# Designing a minibinder for a bacterial effector-binding protein

A phenylalanine on one of the target's helices lies at the heart of this site, within reach of both the binder's N-terminal loop and its first helix. The target is a transcription activator, effector binding protein, from the Terrabacteria group.

Target sequence: MSTEPKIETRPAQPYAAIPVKAPMREWGRVNALVPEVYGRLGRRRIVPAGPLFYRYRVIGGMDVPFELEVGVPVPEPIEPDGRIIPGSIPPGRYATLTHHGHPDGLFDAITALQEWGTAQGITWDIRREGGTEIWGGRFEFYLTDPAVEPDMTKWSIELAYRLQDA

Starting minibinder, 76 residues: FYFPVKSTEGIFRMILMLVIRALREGNKDYQAELQKAVRVFREALKENVPDLSPEETEELVDELREEVEEIWRRFR

In silico complex, binder last:
Amino acid sequence: MSTEPKIETRPAQPYAAIPVKAPMREWGRVNALVPEVYGRLGRRRIVPAGPLFYRYRVIGGMDVPFELEVGVPVPEPIEPDGRIIPGSIPPGRYATLTHHGHPDGLFDAITALQEWGTAQGITWDIRREGGTEIWGGRFEFYLTDPAVEPDMTKWSIELAYRLQDA
Amino acid sequence: FYFPVKSTEGIFRMILMLVIRALREGNKDYQAELQKAVRVFREALKENVPDLSPEETEELVDELREEVEEIWRRFR
Repeated sequence: MSTEPKIETRPAQPYAAIPVKAPMREWGRVNALVPEVYGRLGRRRIVPAGPLFYRYRVIGGMDVPFELEVGVPVPEPIEPDGRIIPGSIPPGRYATLTHHGHPDGLFDAITALQEWGTAQGITWDIRREGGTEIWGGRFEFYLTDPAVEPDMTKWSIELAYRLQDA
Repeated sequence: FYFPVKSTEGIFRMILMLVIRALREGNKDYQAELQKAVRVFREALKENVPDLSPEETEELVDELREEVEEIWRRFR
């Protein structure tokens, strides 16, 4: 079950993340970064300023590795530590939609958001190089902490996709 | 996507999402796209759900073919 899509303006937000390039069949490697991000930040006594996110940088299709970042917002910019890099959620307009329920339903929510965007005449912040999409801001925010709520049917996940600058 | 990668439903849905994306990009070669989807699905199942029987795998592949065909009909 998902909220209705909406457009909202978001400010710049520093974050800490681990970048990864992985094909779909190796997605366990991507998910394993979640505890690593929290562990590294915990050892540095850095408290997240918001929820876990996946940020997609490059989506090239079924045969092409995804390029993405697994991270959390932080109160202040951080220094890198060999795995974690600093980043910033780019400011601007975002189309957002929150999915409630098991993450398996997230794929239908993604389709719904993109179809809604087409119907609204939205232009996404994408640069296209052949069949490859390079996104300026494509986020999945896991609003429910997976470590606190293991029942995935109780999760809420916010999609936030940046629009092209006017 | 932060979900258990040993979930056949998660893998299945991810592939369908990528098929839909290919159709929105204007890919009109149904047979090539179907063959690619089936191959990637089998690879992902083998890597992440190695305990599936061959019979279970073929049932899932058959379901994928049906769903891809249905998606393609919507975009024709």

All structures and binding outcomes here come from computational prediction, not measurement. Substitutions are always in the binder, and each mutant is built from and compared with the baseline, the best design so far.

## Gly10Arg + Ile20Thr

What happens when helix 1 gains an arginine and a threonine?

Result: The modelled interface is about as good as before, so the baseline stays. Arg10 rests against target Phe107, which glycine only grazed, while Thr20 loses a faint contact with target Thr111. Binder Met17 also leaves Phe107, so gains and losses may cancel.

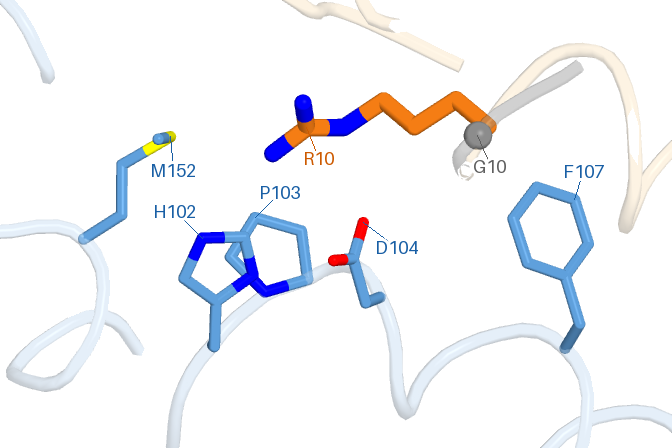
Gly10Arg, with the old residue gray, the new one orange and target residues, including Asp104 and Phe107, blue. Here and below, any dashes link polar atoms that lie close in one sampled model; a bond that most other predictions lack is treated as absent in the text.

## Met17Phe + Arg21Phe

How do two aromatic rings, a turn apart on helix 1, affect binding?

Result: The mutant is predicted to bind far more tightly and becomes the baseline. Phe17 keeps methionine's contacts with target Phe107 and Ile110. Phe21 gives up arginine's hydrogen bonds to the target backbone and its salt bridge to target Glu133, lying instead along target Ile59, Gly60, Gly61 and Glu133. Glycines leave backbone exposed, which may suit a flat ring, but neither substitution is tested alone.

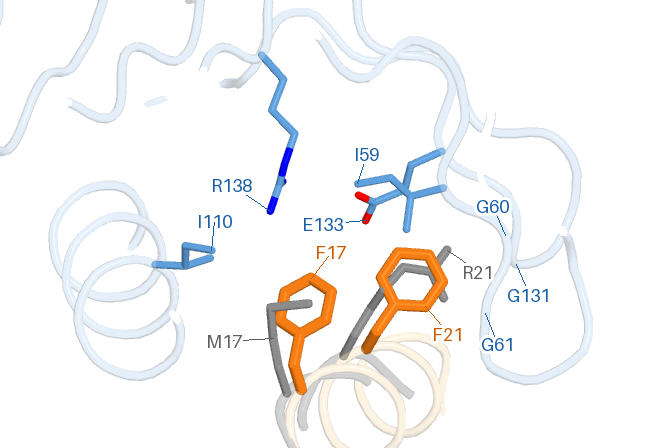
Met17Phe + Arg21Phe with target Ile59, Gly60, Gly61, Ile110 and Glu133.

## Phe21Leu + Glu43Arg

What follows from a leucine in helix 1 and a charge reversal in helix 2?

Result: The modelled interface deteriorates sharply. Leu21 only skims target Ile59 and Gly60, which the ring covered, and Arg43 brings a positive charge next to target Arg25. Lost packing and repulsion could both contribute, and neither substitution is kept.

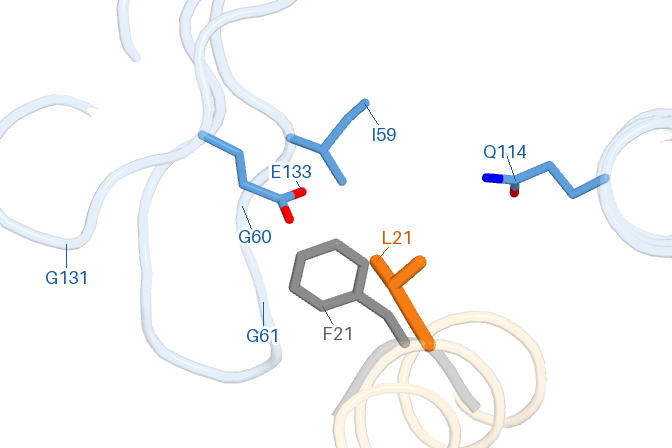
Phe21Leu with target Ile59, Gly60, Gln114 and Glu133.

## Phe1His + Glu25Leu

What if histidine starts the chain and leucine replaces a helix 1 glutamate?

Result: Predicted binding is much weaker, and the baseline stands. His1 hydrogen-bonds to target Glu140 but loses phenylalanine's packing against target Trp27 and Phe66, suggesting that this largely hydrophobic pocket prefers the larger, nonpolar ring. Leu25 may share the blame, since it loses a hydrogen bond to the backbone of target Gly131.

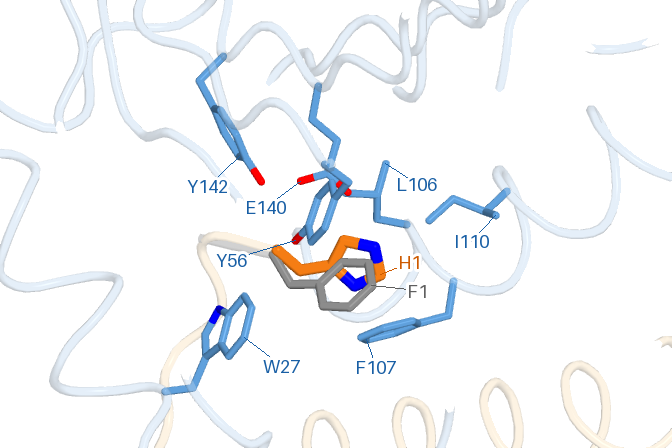
Phe1His among target Trp27, Tyr56, Phe107, Ile110 and Glu140.

## Phe1Lys + Ile15Val

How does an N-terminal lysine fare alongside a smaller side chain in helix 1?

Result: This pair is predicted to bind far more weakly and is dropped. The binder cannot be placed reliably, so its new contacts are unknown. Putting a charge in Phe1's aromatic pocket is a plausible cause, although Val15 also trims a side chain that touched target Met24 and Met62.

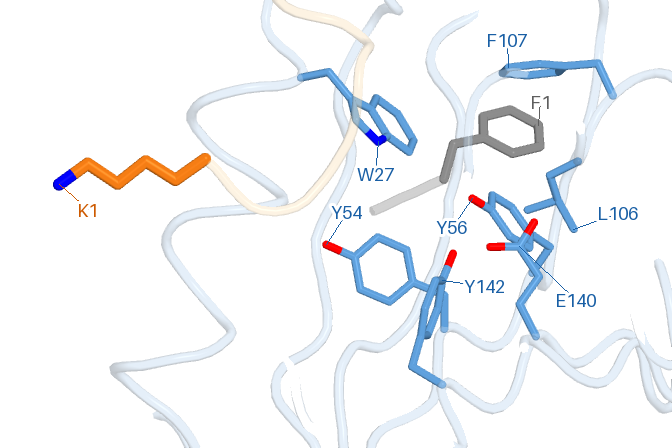
Phe1Lys, overlaid on the baseline pose, with target Trp27, Tyr56, Phe107 and Glu140.

## Phe3Asn

What does a small polar residue do in the N-terminal loop?

Result: The modelled interface deteriorates greatly, so Phe3 stays. Phenylalanine touched target Phe107 and made a backbone hydrogen bond to target Asn31, whereas Asn3 leans on target Trp27. Binder Phe1 also shifts, losing its backbone hydrogen bonds to target Trp27 and Tyr56. Position 3 therefore seems to help seat the loop.

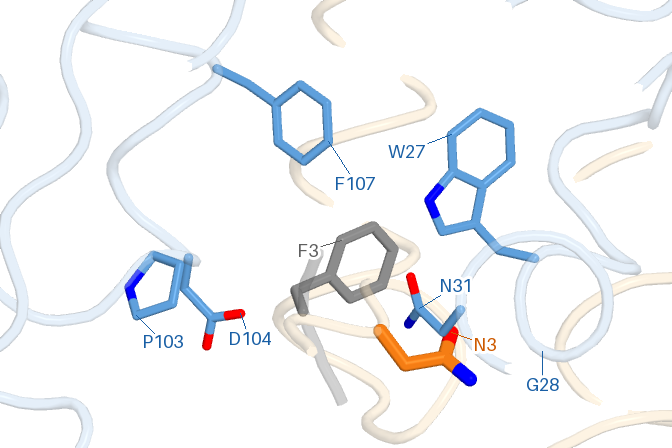
Phe3Asn with target Trp27, Asn31, Pro103 and Phe107.

## Phe3His + Arg13Gln

What about histidine at that loop position, with glutamine in helix 1?

Result: Predicted binding hardly changes, and the baseline is retained. His3 loses the contact with target Phe107 but, unlike asparagine, preserves the backbone hydrogen bond to target Asn31, which may matter more. Gln13 touches Phe107 as arginine did.

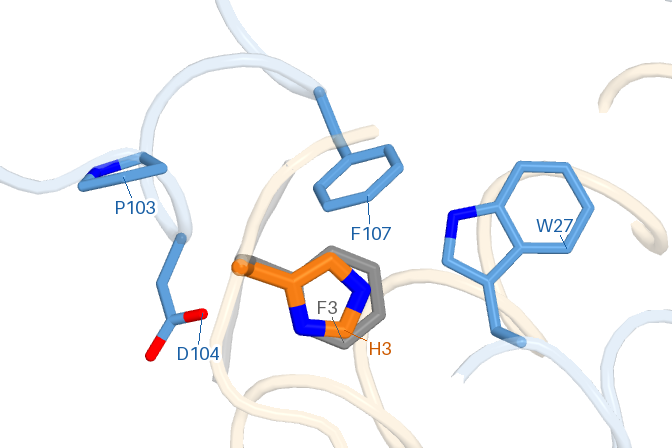
Phe3His beside target Trp27, Pro103, Asp104 and Phe107.

## Tyr2Lys + Lys36Leu

What happens with lysine in the loop and leucine in helix 2?

Result: Much weaker binding is predicted, with no dependable binding geometry, and the pair is discarded. Tyr2 nestled among target Val34, Leu52, Tyr54, Tyr142, Pro146 and Trp155, a hydrophobic pocket that probably suits lysine poorly. Lys36 lay against target Met62 and Asp63, so its replacement may contribute too.

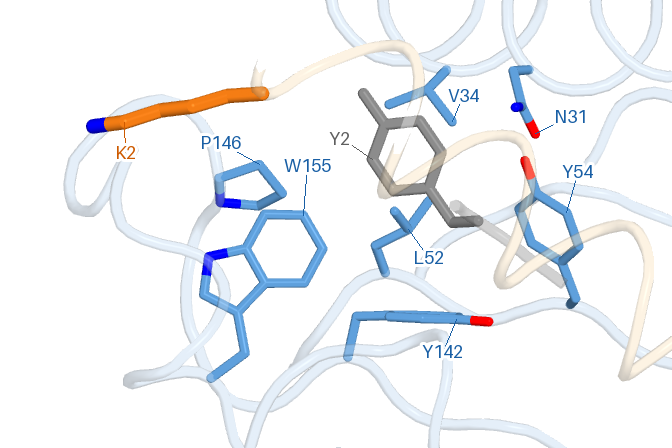
Tyr2Lys, overlaid on the baseline pose, with target Val34, Tyr54, Tyr142 and Trp155.

## Asn48Tyr

How does a tyrosine in place of this helix 2 asparagine perform?

Result: The modelled interface deteriorates severely, and Asn48 remains. Asparagine hydrogen-bonds to the backbone of target Arg25, and the bulkier tyrosine probably cannot reproduce that bond. The mutant's placement is too uncertain to confirm this.

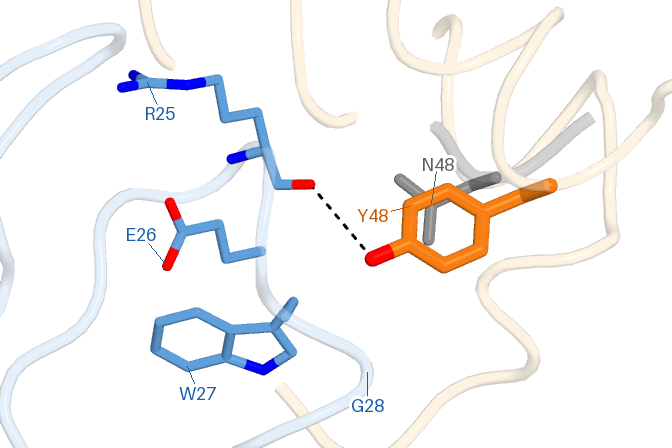
Asn48Tyr with target Arg25, Glu26, Trp27 and Gly28.

## Arg13Lys

Does it matter which positive residue occupies this helix 1 position?

Result: The lysine mutant is predicted to bind more tightly and becomes the baseline. Lys13 maintains the contact with target Phe107 and adds a salt bridge to target Asp108. Its carbon chain can apparently lie along the ring while its tip reaches the acid.

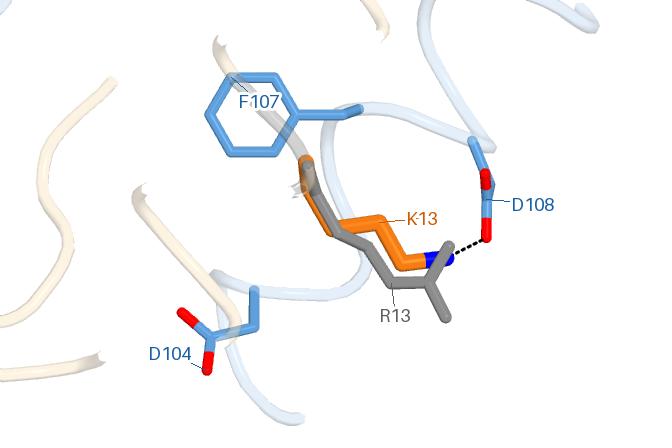
Arg13Lys with target Asp104, Phe107 and Asp108.

## Met14Phe + Glu25Asn

What do another ring and a neutral amide do in helix 1?

Result: The modelled interface improves, and both substitutions are carried forward. Phe14 meets the same target residues as methionine (Met24, Trp27, Phe66 and Phe107), perhaps filling the space more fully. Glu25 touched only target Gly131, while Asn25 also hydrogen-bonds to target Arg128 and Glu133. Either change could supply the gain.

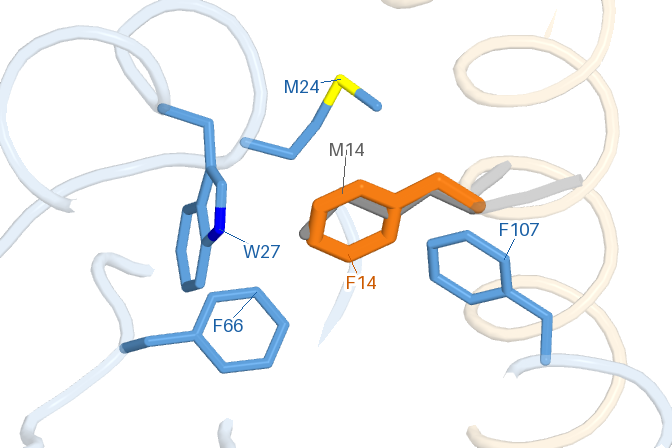
Met14Phe among target Met24, Trp27, Phe66 and Phe107.

## Phe17Met + Phe21Arg

What if these helix 1 positions return to their starting residues?

Result: Predicted binding is about the same, so the phenylalanines stay. Met17 loses contact with target Phe66, while Arg21 recovers its hydrogen bonds to the target backbone and its salt bridge with target Glu133. The rings' earlier advantage seems to depend on the surrounding sequence, in a way the contacts do not explain.

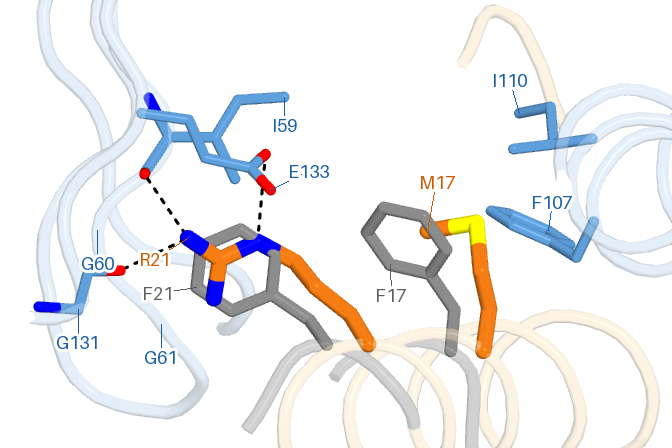
Phe17Met + Phe21Arg with target Ile59, Phe107, Ile110, Gly131 and Glu133.

## Phe3Ile + Phe21Leu

How do branched aliphatic side chains compare with rings in the loop and helix 1?

Result: The mutant is predicted to bind more weakly and is set aside. Ile3 leaves target Trp27 but keeps the other contacts, including the backbone hydrogen bond to target Asn31. Leu21 loses target Gly60 and Gly61, and binder Asn25 loses its hydrogen bond to target Glu133. Leu21 is the likelier cause, having appeared in an earlier weakened mutant, though it is not tested alone.

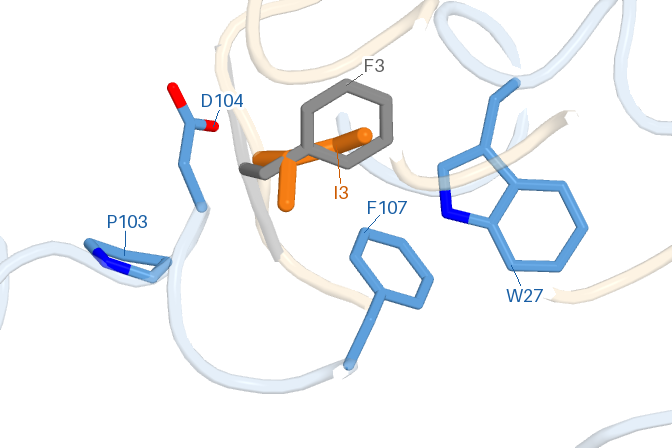
Phe3Ile with target Trp27, Pro103, Asp104 and Phe107.

## Glu9Ile

What is the effect of removing a negative charge early in helix 1?

Result: The modelled interface holds steady, and Glu9 stays. Isoleucine replaces a like-charge approach to target Asp104 with simple packing, which suggests that the repulsion costs little.

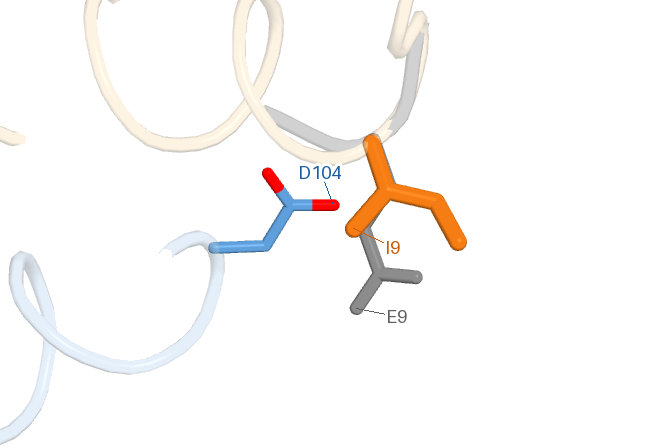
Glu9Ile beside target Asp104.

## Ile15Thr + Ile20Arg

What happens when two helix 1 isoleucines become polar residues?

Result: Tighter binding is predicted, and this mutant becomes the baseline. Thr15 largely gives up contact with target Met24 and Met62, while binder Val19 and Ala37 now reach Met62. Arg20 settles against target Thr111, which isoleucine only brushed. The contacts do not reveal which substitution is responsible.

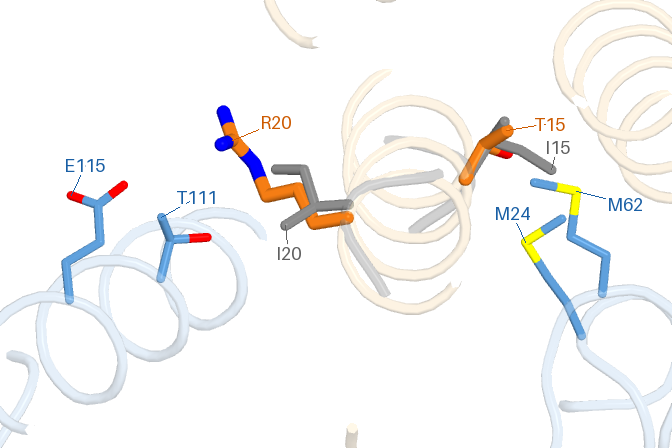
Ile15Thr + Ile20Arg with target Met24, Met62, Thr111 and Glu115.

## Phe3Ile + Lys13Arg

How does isoleucine in the loop fare when arginine returns to helix 1?

Result: There is little change in predicted binding, and the baseline is kept. Ile3 again loses target Trp27 but retains the backbone hydrogen bond to target Asn31. Arg13 now makes the salt bridge to target Asp108, so that interaction does not require lysine.

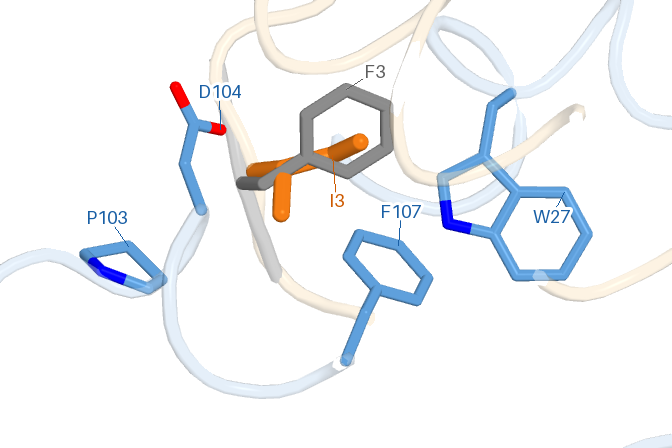
Phe3Ile near target Trp27, Pro103, Asp104 and Phe107.

## The resulting design

The best design carries Arg13Lys + Met14Phe + Ile15Thr + Met17Phe + Ile20Arg + Arg21Phe + Glu25Asn. It is predicted to bind far more tightly than the start, with a confidently modelled interface.

Final sequence: FYFPVKSTEGIFKFTLFLVRFALRNGNKDYQAELQKAVRVFREALKENVPDLSPEETEELVDELREEVEEIWRRFR

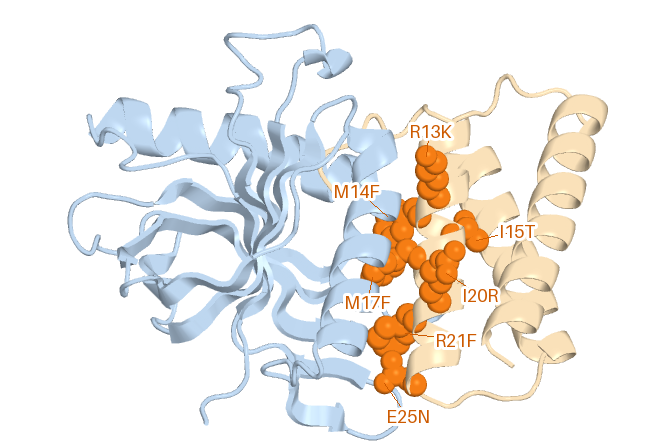
The final complex, with the target pale blue, the binder pale orange and side chains that differ from the start as orange spheres.

## What this target wants from a binder

The predictions favor an N-terminal loop that seats Phe1 and Tyr2 in the target's hydrophobic pockets and hydrogen-bonds through its backbone. Binder position 3 appears to accept phenylalanine, histidine or isoleucine, all of which preserve the bond to target Asn31.

On helix 1, they favor large hydrophobic residues at positions 14 and 17, near target Phe66, and a positive residue at 13 that reaches target Asp108. Position 21 can use phenylalanine against the target's glycine-rich loop or, in the later background, arginine paired with target Glu133. Asn25 alongside Phe14, and Thr15 alongside Arg20, are favored as pairs. On helix 2, Asn48 is worth keeping against the backbone of target Arg25.

The predictions argue most directly against Phe3Asn and Asn48Tyr. Paired substitutions also caution against histidine or lysine at binder position 1, lysine at 2, leucine at 21 and a positive charge beside target Arg25.